# A helix and a strand against a DUF1491 family protein

The surface covered here belongs to a DUF1491 family protein from Phreatobacter. It centres on an exposed β-strand edge and an aromatic side chain, with arginines and aspartates around them. A 93-residue minibinder meets it with its third helix and second strand.

Target sequence: MRVTSGFWVSAFIRRVGLEGGFATLRRRGAEEAGAIAVTVSRASDRLVALFLQAPQSVFGEDRPEDRLFVAAWPEIFVEEEKVRDKLDREIRFDPDLWIVDVDDRDGRSFLDIART

Starting binder: GSEEREVEVRLNAKQLREMYQAAAAASDVDGRSGLQERIERLQSAEADDEDEEEIDPELVMQLGKALSRFFGDVVVEYDDDKHVTIEVTAPLQ

This is the structural model for those sequences.
């Protein structure tokens, strides 16, 4: 069973908090099925990671209750400006996009990451 | 037993800075009650419509983390570029 994007985001934010991070809802997207972008900040530097929801063809799971994410860049953590510029483009392309900001001391994303 | 309720407030950039300063300065011993009272005062007041300053995302994150020292659930959501809504779970009384 698949939950709405709004429900998924609410549950994700709560889970991040329970596991020692903190998340904020930066931008509300389309409630039912809006795509989700997640940023991750960490304590060690000023770099930021961006994870975008993976296409449906990038999964091997038989349980669709979770969503899969892909790092926007191979190095994962990049300059904050690069993330901001990418998100501005993503919003222009997809106005239904949700954006969640995560802060975690160790840079954890708390996401299911697609392999590759 | 202990009853809890959600207390929600909408802040502009000035109120965000003031709330963070209060949270950062609050005592671990009894700081929750003062912060809760401040949130409730702001909840019953009308927003300051003269502040057109954009919200600083770093300060939003810092406030959320600071409030988490005192409240069990803290939810922060941007309403737009100039306002955030903060919801905390607090005990009745």
């Amino acid at each position: 069973m698949r939950v709405t994007s709004g429900f998924w985001v609410s549950a994700f934010i709560r889970r991040v908090g329970l596991e020692g991070g903190f998340a904020t809802l930066r931008r509300r997207g389309a409630e039912e099925a809006g795509a989700i972008a997640v940023t991750v900040s960490r304590a060690s530097d000023r770099l930021v990671a961006l994870f975008l929801q993976a296409p449906q063809s990038v999964f091997g799971e038989d349980r669709p209750e979770d969503r899969l994410f892909v790092a926007a860049w191979p190095e994962i953590f990049v300059e904050e400006e690069k993330v901001r510029d990418k998100l501005d483009r993503e919003i222009r392309f997809d106005p239904d996009l949700w954006i969640v900001d995560v802060d975690d001391r160790d840079g954890r994303s708390f996401l299911d990451i697609a392999r590759t | 037993g202990s009853e809890e309720r959600e207390v929600e407030v909408r802040l502009n950039a000035k109120q965000l800075r003031e709330m963070y300063q209060a949270a950062a300065a609050a005592s671990d011993v009894d700081g929750r009650s003062g912060l809760q009272e401040r949130i409730e005062r702001l909840q019953s007041a009308e927003a300051d419509d003269e502040d057109e300053e954009e919200i600083d995302p770093e300060l939003v994150m810092q406030l959320g983390k600071a409030l988490s020292r005192f409240f069990g659930d803290v939810v922060v959501e941007y309403d737009d570029d100039k306002h955030v809504t903060i919801e905390v779970t607090a005990p009745l009384q």

On the binder's helix, Pro57 touches target Arg26, while Met61 and Lys65 lie against target Phe22 and nearby aspartates. On its strand, Val76 and Tyr78 form backbone hydrogen bonds with target Leu25, and Asp73 and Glu77 form salt bridges with target Arg14 and Arg28, respectively.

All structures and binding outcomes here are computational estimates, and none has been measured. Each variant edits the running best, initially the starting binder, and is compared with it. Edited residues are always the binder's.

## The helix face and the strand edge

Ser68Gln changes a helix residue that only grazes target Phe22. The variant outperforms the starting binder in silico and becomes the running best, so Gln68 is carried forward. The glutamine rests against the aromatic ring, and the gain may reflect this closer fit or glutamine's greater preference for helices.

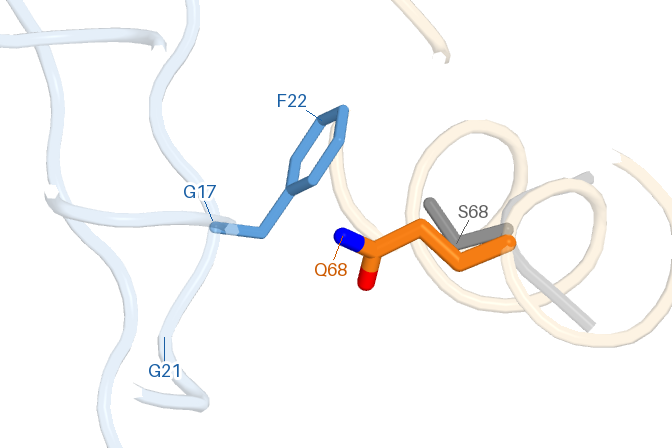
Ser68Gln beside target Gly17, Gly21 and Phe22, with the old side chain gray, the new one orange and target residues blue. Dashes in these pictures mark polar contacts in a single prediction; the text goes by what most predictions agree on, which may be fewer bonds.

Glu77Arg reverses the charge of a strand residue that lies against target Leu25 and Arg28 and forms a salt bridge with the latter. The predicted effect is strongly negative. Arg77 still touches Leu25 but brings a positive charge close to Arg28, probably turning attraction into repulsion.

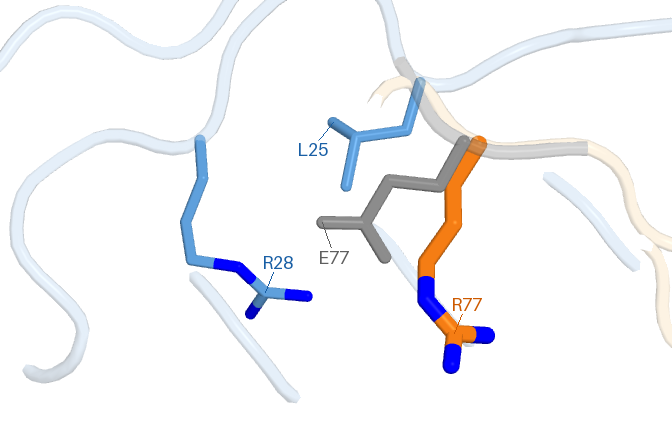
Glu77Arg with target Leu25 and Arg28.

Lys65Val + Asp73Ala + Val76Gly + Glu77Lys alters the salt-bridge partners of target Asp103, Arg14 and Arg28, along with the valine that covers target Phe22 and Thr24. It underperforms by a wide margin in silico, and no reliable complex is predicted. Lost charge pairing and a flexible glycine in the strand could both contribute.

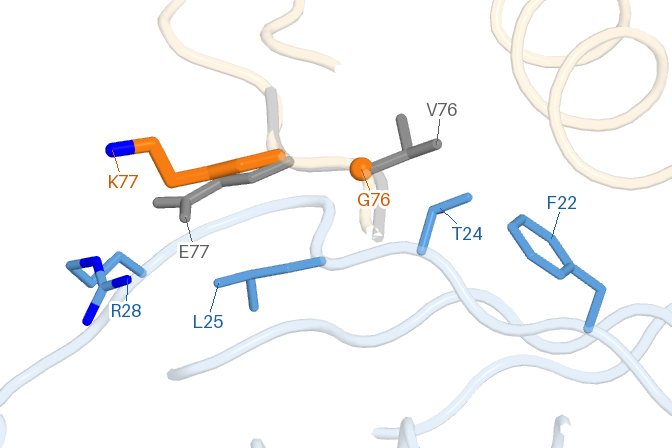
Val76Gly and Glu77Lys laid onto the earlier design's pose, with target Phe22, Thr24, Leu25 and Arg28.

In Pro57Ala + Met61Phe + Glu77Met + Tyr78Trp, the outgoing proline and tyrosine touch target Arg26, the glutamate pairs with target Arg28, and the methionine spans target Phe22, Thr24, Asp101 and Asp103. The predicted effect is negative. Phe61 additionally reaches target Val102, and Trp78 keeps the tyrosine's contacts. However, Ala57 makes no lasting contact, Met77 cannot form the salt bridge, and binder Lys65 stops packing against Asp103. The losses apparently outweigh any gain.

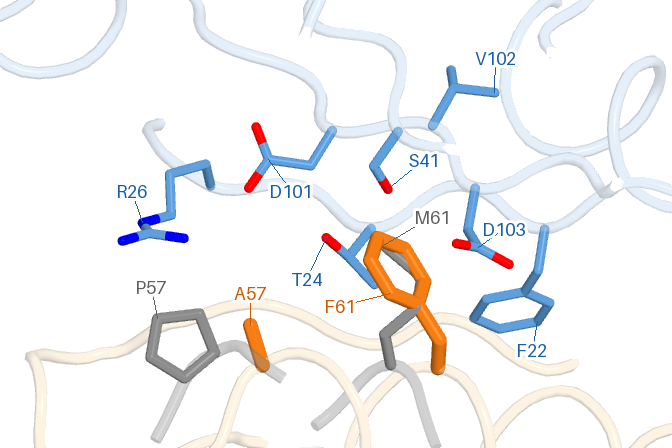
Met61Phe and Pro57Ala with target Phe22, Thr24, Arg26, Ser41 and Asp101 to Asp103.

## A binder loop and the patch around target Phe22

Glu52Arg reverses a charge in a binder loop that has no persistent contact with the target. The predicted effect is neutral, and the edit is not kept. Arg52 also stays clear of the target, which probably explains the tolerance. Binder Lys65 again loses its packing against target Asp103, here at no evident cost.

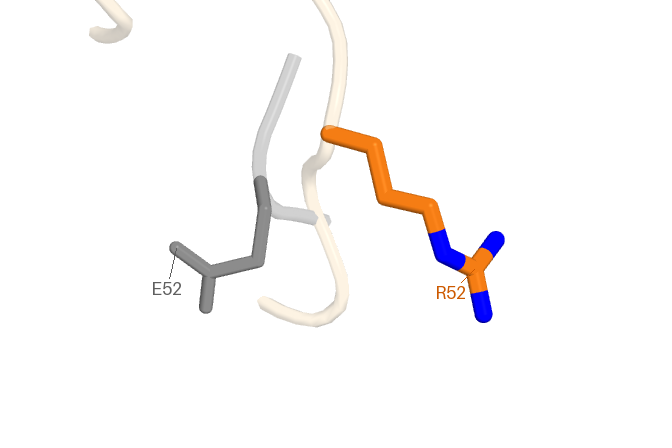
Glu52Arg, with no target residue near enough to draw.

Gln68Ile puts a branched hydrocarbon in place of the glutamine on target Phe22. In silico it underperforms severely, with no dependable pose. Isoleucine branches right next to the backbone and may fit this helix position badly, though there are no trustworthy contacts to confirm it.

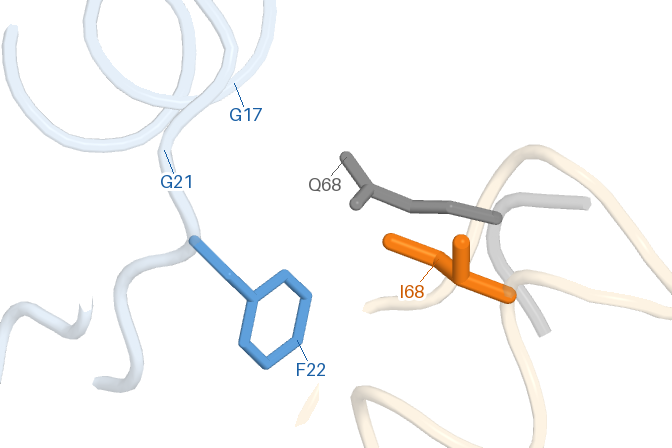
Gln68Ile with target Gly17, Gly21 and Phe22.

Gln68Asn + Val74Phe + Glu77Gln + Tyr78Phe changes two residues on target Phe22, the partner of target Arg28 and the tyrosine against target Arg26. The predicted effect is negative and large, and the binder's placement becomes uncertain. Crowding near Phe22 and the missing charge at binder position 77 are possible causes that this variant cannot separate.

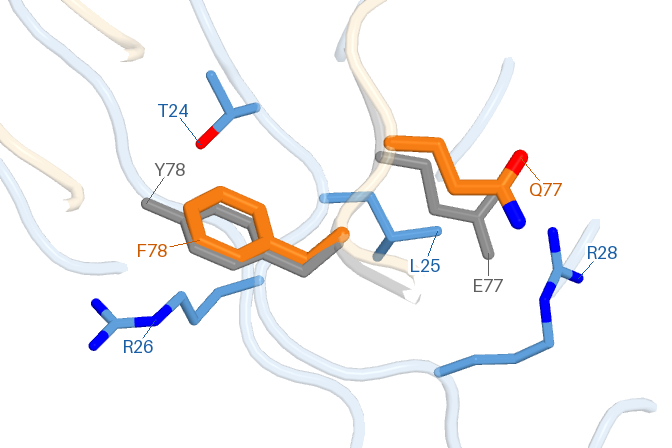
Tyr78Phe and Glu77Gln laid onto the earlier design's pose, with target Thr24, Leu25, Arg26 and Arg28.

Val60Tyr + Lys65Arg + Val76Arg + Glu77Leu replaces a valine that brushes target Thr24, the valine over target Phe22 and Thr24, and the partners of target Asp103 and Arg28. This variant heavily underperforms the running best in silico and yields no credible complex. Larger side chains may overfill the space between helix, strand and target, and leucine cannot pair with a charge.

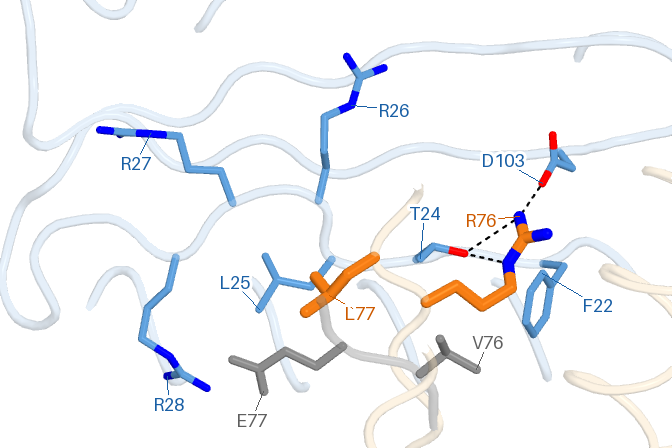
Val76Arg and Glu77Leu with target Phe22, Thr24 to Arg28, and Asp103.

Glu58Gln + Gln68Val + Asp73Asn + Val76Ala edits a glutamate that skims target Arg46, two residues on target Phe22 and the partner of target Arg14. Its predicted effect is negative. Val68 still meets Phe22, but Ala76 no longer does, although it keeps target Thr24 and the backbone bond to target Leu25. Neither Gln58 nor Asn73 holds a steady contact. Thinner packing and the lost salt bridge may share the cost.

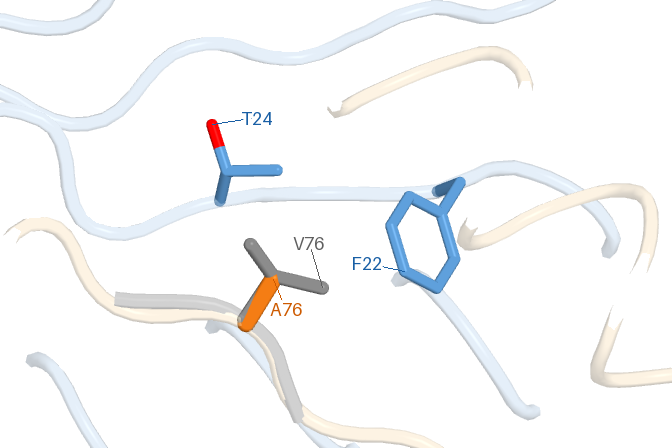
Val76Ala with target Phe22 and Thr24.

## The charged border and the helix contacts

Glu77Gln, on its own, keeps the shape of the residue paired with target Arg28 while removing its charge. It underperforms in silico. Gln77 still lies on target Leu25 and now hydrogen-bonds to Arg28, while binder Lys65 loses its packing on target Asp103. Together with the larger penalty for arginine, this suggests that the negative charge itself matters and that a neutral hydrogen bond is an incomplete substitute.

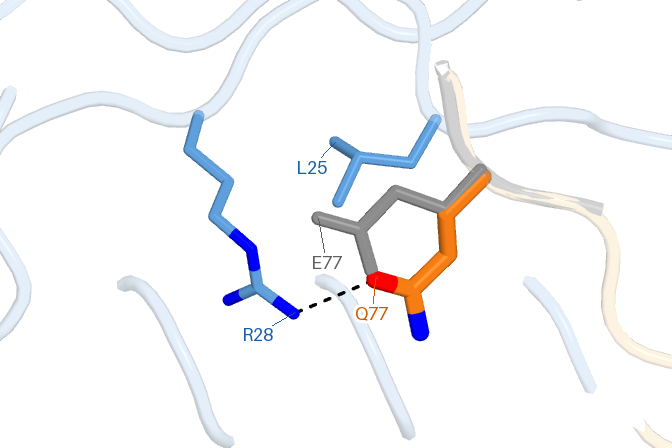
Glu77Gln with target Leu25 and Arg28.

Glu58Tyr + Met61Ile + Lys65Arg + Gln68Glu reworks the helix, from its faint contact with target Arg46 to the residues covering target Phe22 and Asp103. The predicted effect is sharply negative, and no pose can be trusted. Isoleucine may lack methionine's flexible reach, but any of the edits could be responsible.

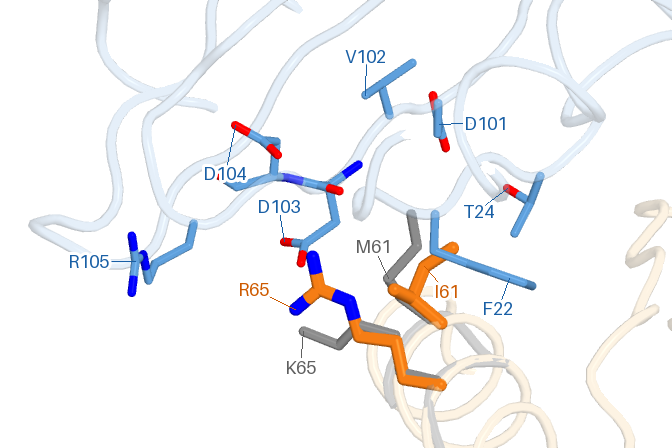
Met61Ile and Lys65Arg laid onto the earlier design's pose, with target Phe22, Thr24 and Asp101 to Arg105.

Gln68Ala trims the side chain on target Phe22 to a methyl group. It performs about as well as the running best in silico, and glutamine stays. Ala68 still packs against the ring, so glutamine's length and amide seem dispensable. Both residues suit a helix better than serine does, which may be part of their value.

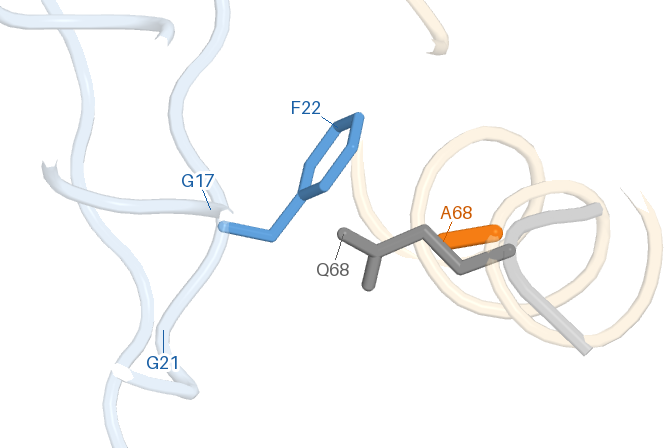
Gln68Ala with target Gly17, Gly21 and Phe22.

Met61Leu + Asp73Arg + Glu77Lys + Tyr78Trp changes the methionine over target Phe22 and Thr24, the acids paired with target Arg14 and Arg28, and the tyrosine on target Arg26. It underperforms greatly in silico, without a reliable binding arrangement. Positive charges facing both salt-bridge arginines are a likely cause, although the other edits may contribute.

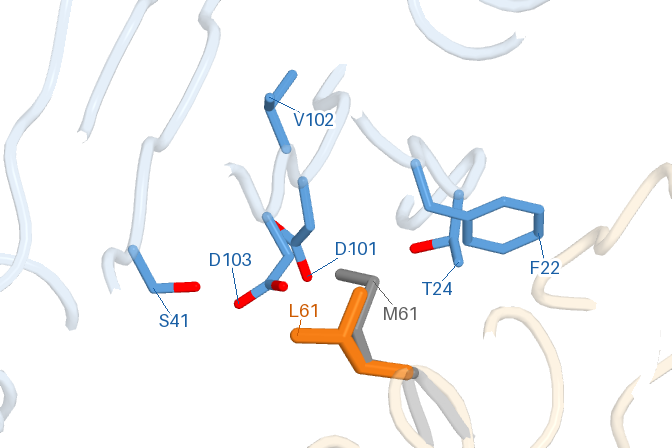
Met61Leu laid onto the earlier design's pose, with target Phe22, Thr24, Ser41 and Asp101 to Asp103.

Met61Asn + Asp73Ser + Val76Thr + Tyr78Phe alters the methionine and valine on target Phe22 and Thr24, the partner of target Arg14 and the ring against target Arg26. The predicted effect is strongly negative. Asn61 retains only target Asp103, and Ser73 scarcely reaches Arg14. Thr76 stays on Phe22 and hydrogen-bonds to Thr24, Phe78 touches Thr24 as well as Arg26, and the backbone bonds survive. Strand pairing apparently cannot make up for reduced nonpolar cover and a lost salt bridge.

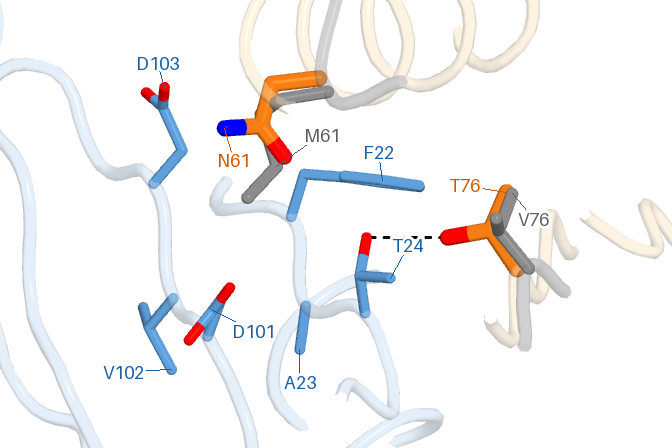
Met61Asn and Val76Thr with target Phe22 to Thr24 and Asp101 to Asp103.

Met61His + Lys65Ile + Gln68Glu + Asp73Gln replaces the helix residues along target Phe22, including the partner of target Asp103, and the aspartate paired with target Arg14. In silico the variant underperforms badly, leaving the complex poorly defined. Neither of those salt bridges is possible with the new side chains, which may be part of the reason.

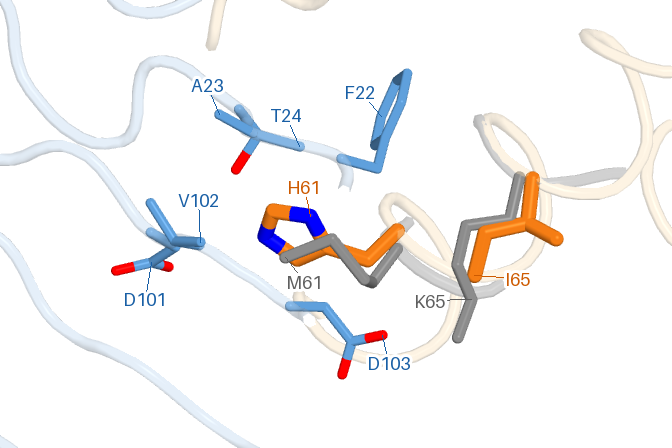
Met61His and Lys65Ile laid onto the earlier design's pose, with target Phe22 to Thr24 and Asp101 to Asp103.

Gln68Lys + Asp73Ile + Val74Ala + Val76Thr changes the glutamine and valines surrounding target Phe22, plus the acid facing target Arg14. A large negative effect is predicted, and the binder finds no convincing position. A smaller, more polar cradle for the ring plausibly compounds the loss of charge pairing.

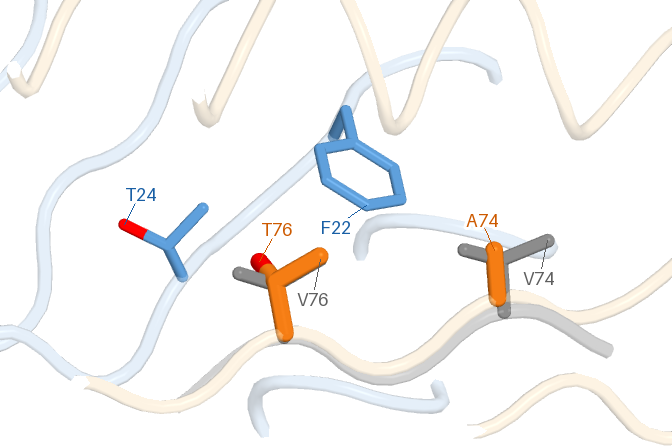
Val76Thr and Val74Ala laid onto the earlier design's pose, with target Phe22 and Thr24.

Gln68Leu exchanges the glutamine on target Phe22 for a nonpolar residue of similar size. The variant underperforms in silico. Leu68 still packs on the ring, so the contacts do not explain the drop. Leucine also suits helices, so helix preference cannot be the whole story. With isoleucine faring worse still, the site seems to disfavor bulky, branched hydrocarbons.

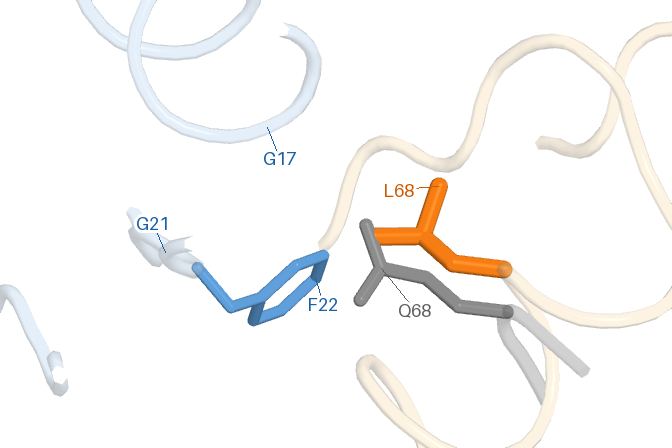
Gln68Leu with target Gly17, Gly21 and Phe22.

## The periphery of the interface

Pro57Arg + Asp73Glu + Val75Phe + Ala90Val edits the proline on target Arg26, the partner of target Arg14 and two strand residues with no steady target contact. The predicted effect is positive, and all four edits pass into the new running best. Phe75 now packs on target Ile13 and Leu25, and Glu73 preserves the salt bridge. Arg57 lies against Arg26 despite their like charges, Val90 stays off the target, and binder Lys65 gives up packing on target Asp103 while keeping that salt bridge. The added hydrophobic contact is an appealing explanation, but no variant isolates it.

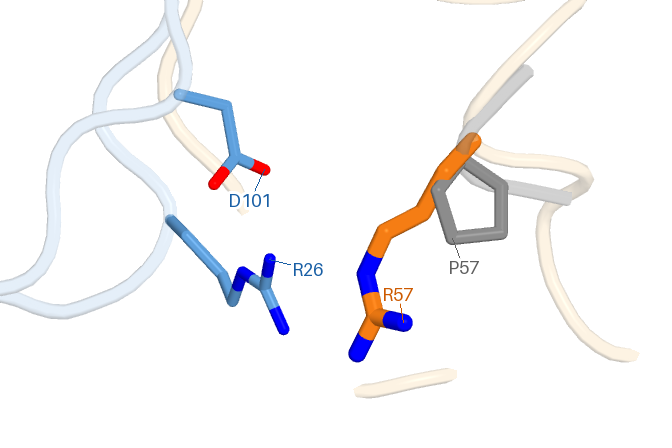
Pro57Arg with target Arg26 and Asp101.

Glu50Gly removes a loop side chain that makes no lasting target contact. The result in silico is essentially unchanged, and the edit is not adopted. Gly50 makes no steady contact either, consistent with a loop that contributes little to recognition.

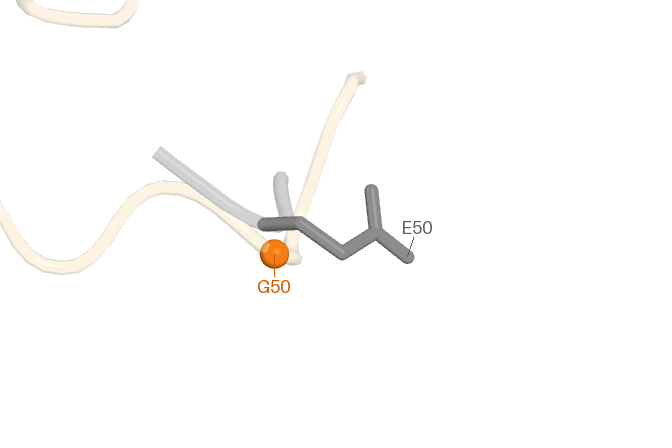
Glu50Gly, with no target residue within drawing range.

## What the target asks of a binder

The best design overall carries Pro57Arg + Ser68Gln + Asp73Glu + Val75Phe + Ala90Val. It outperforms the starting binder in silico, and its interface is predicted with confidence.

Final binder: GSEEREVEVRLNAKQLREMYQAAAAASDVDGRSGLQERIERLQSAEADDEDEEEIDRELVMQLGKALQRFFGEVFVEYDDDKHVTIEVTVPLQ

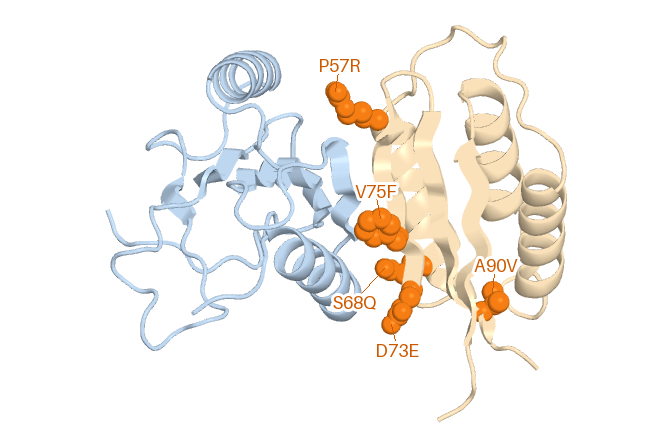
The final complex, with the target pale blue, the binder pale orange and side chains that differ from the start as orange spheres.

The predictions favor a binder strand that pairs with the backbone of target Leu25 through Val76 and Tyr78, with acids placed to meet the target's arginines. The evidence is clearest for binder Glu77 opposite target Arg28. Aspartate or glutamate at binder position 73 reaches target Arg14, and binder Lys65 supplies the complementary charge for target Asp103.

Around target Phe22, the favored arrangement is nonpolar cover from binder Met61, Val74 and Val76, with glutamine or alanine at position 68. Binder Phe75 extends that cover to target Ile13 and Leu25, though its value, like that of most of these positions, is inferred from combined edits. Binder loop positions 50 and 52 tolerate the changes tried.

The predictions argue against neutralizing or reversing the charge at binder position 77 and against leucine or isoleucine at 68. They also disfavor combinations that strip away salt bridges while thinning or crowding the packing around target Phe22.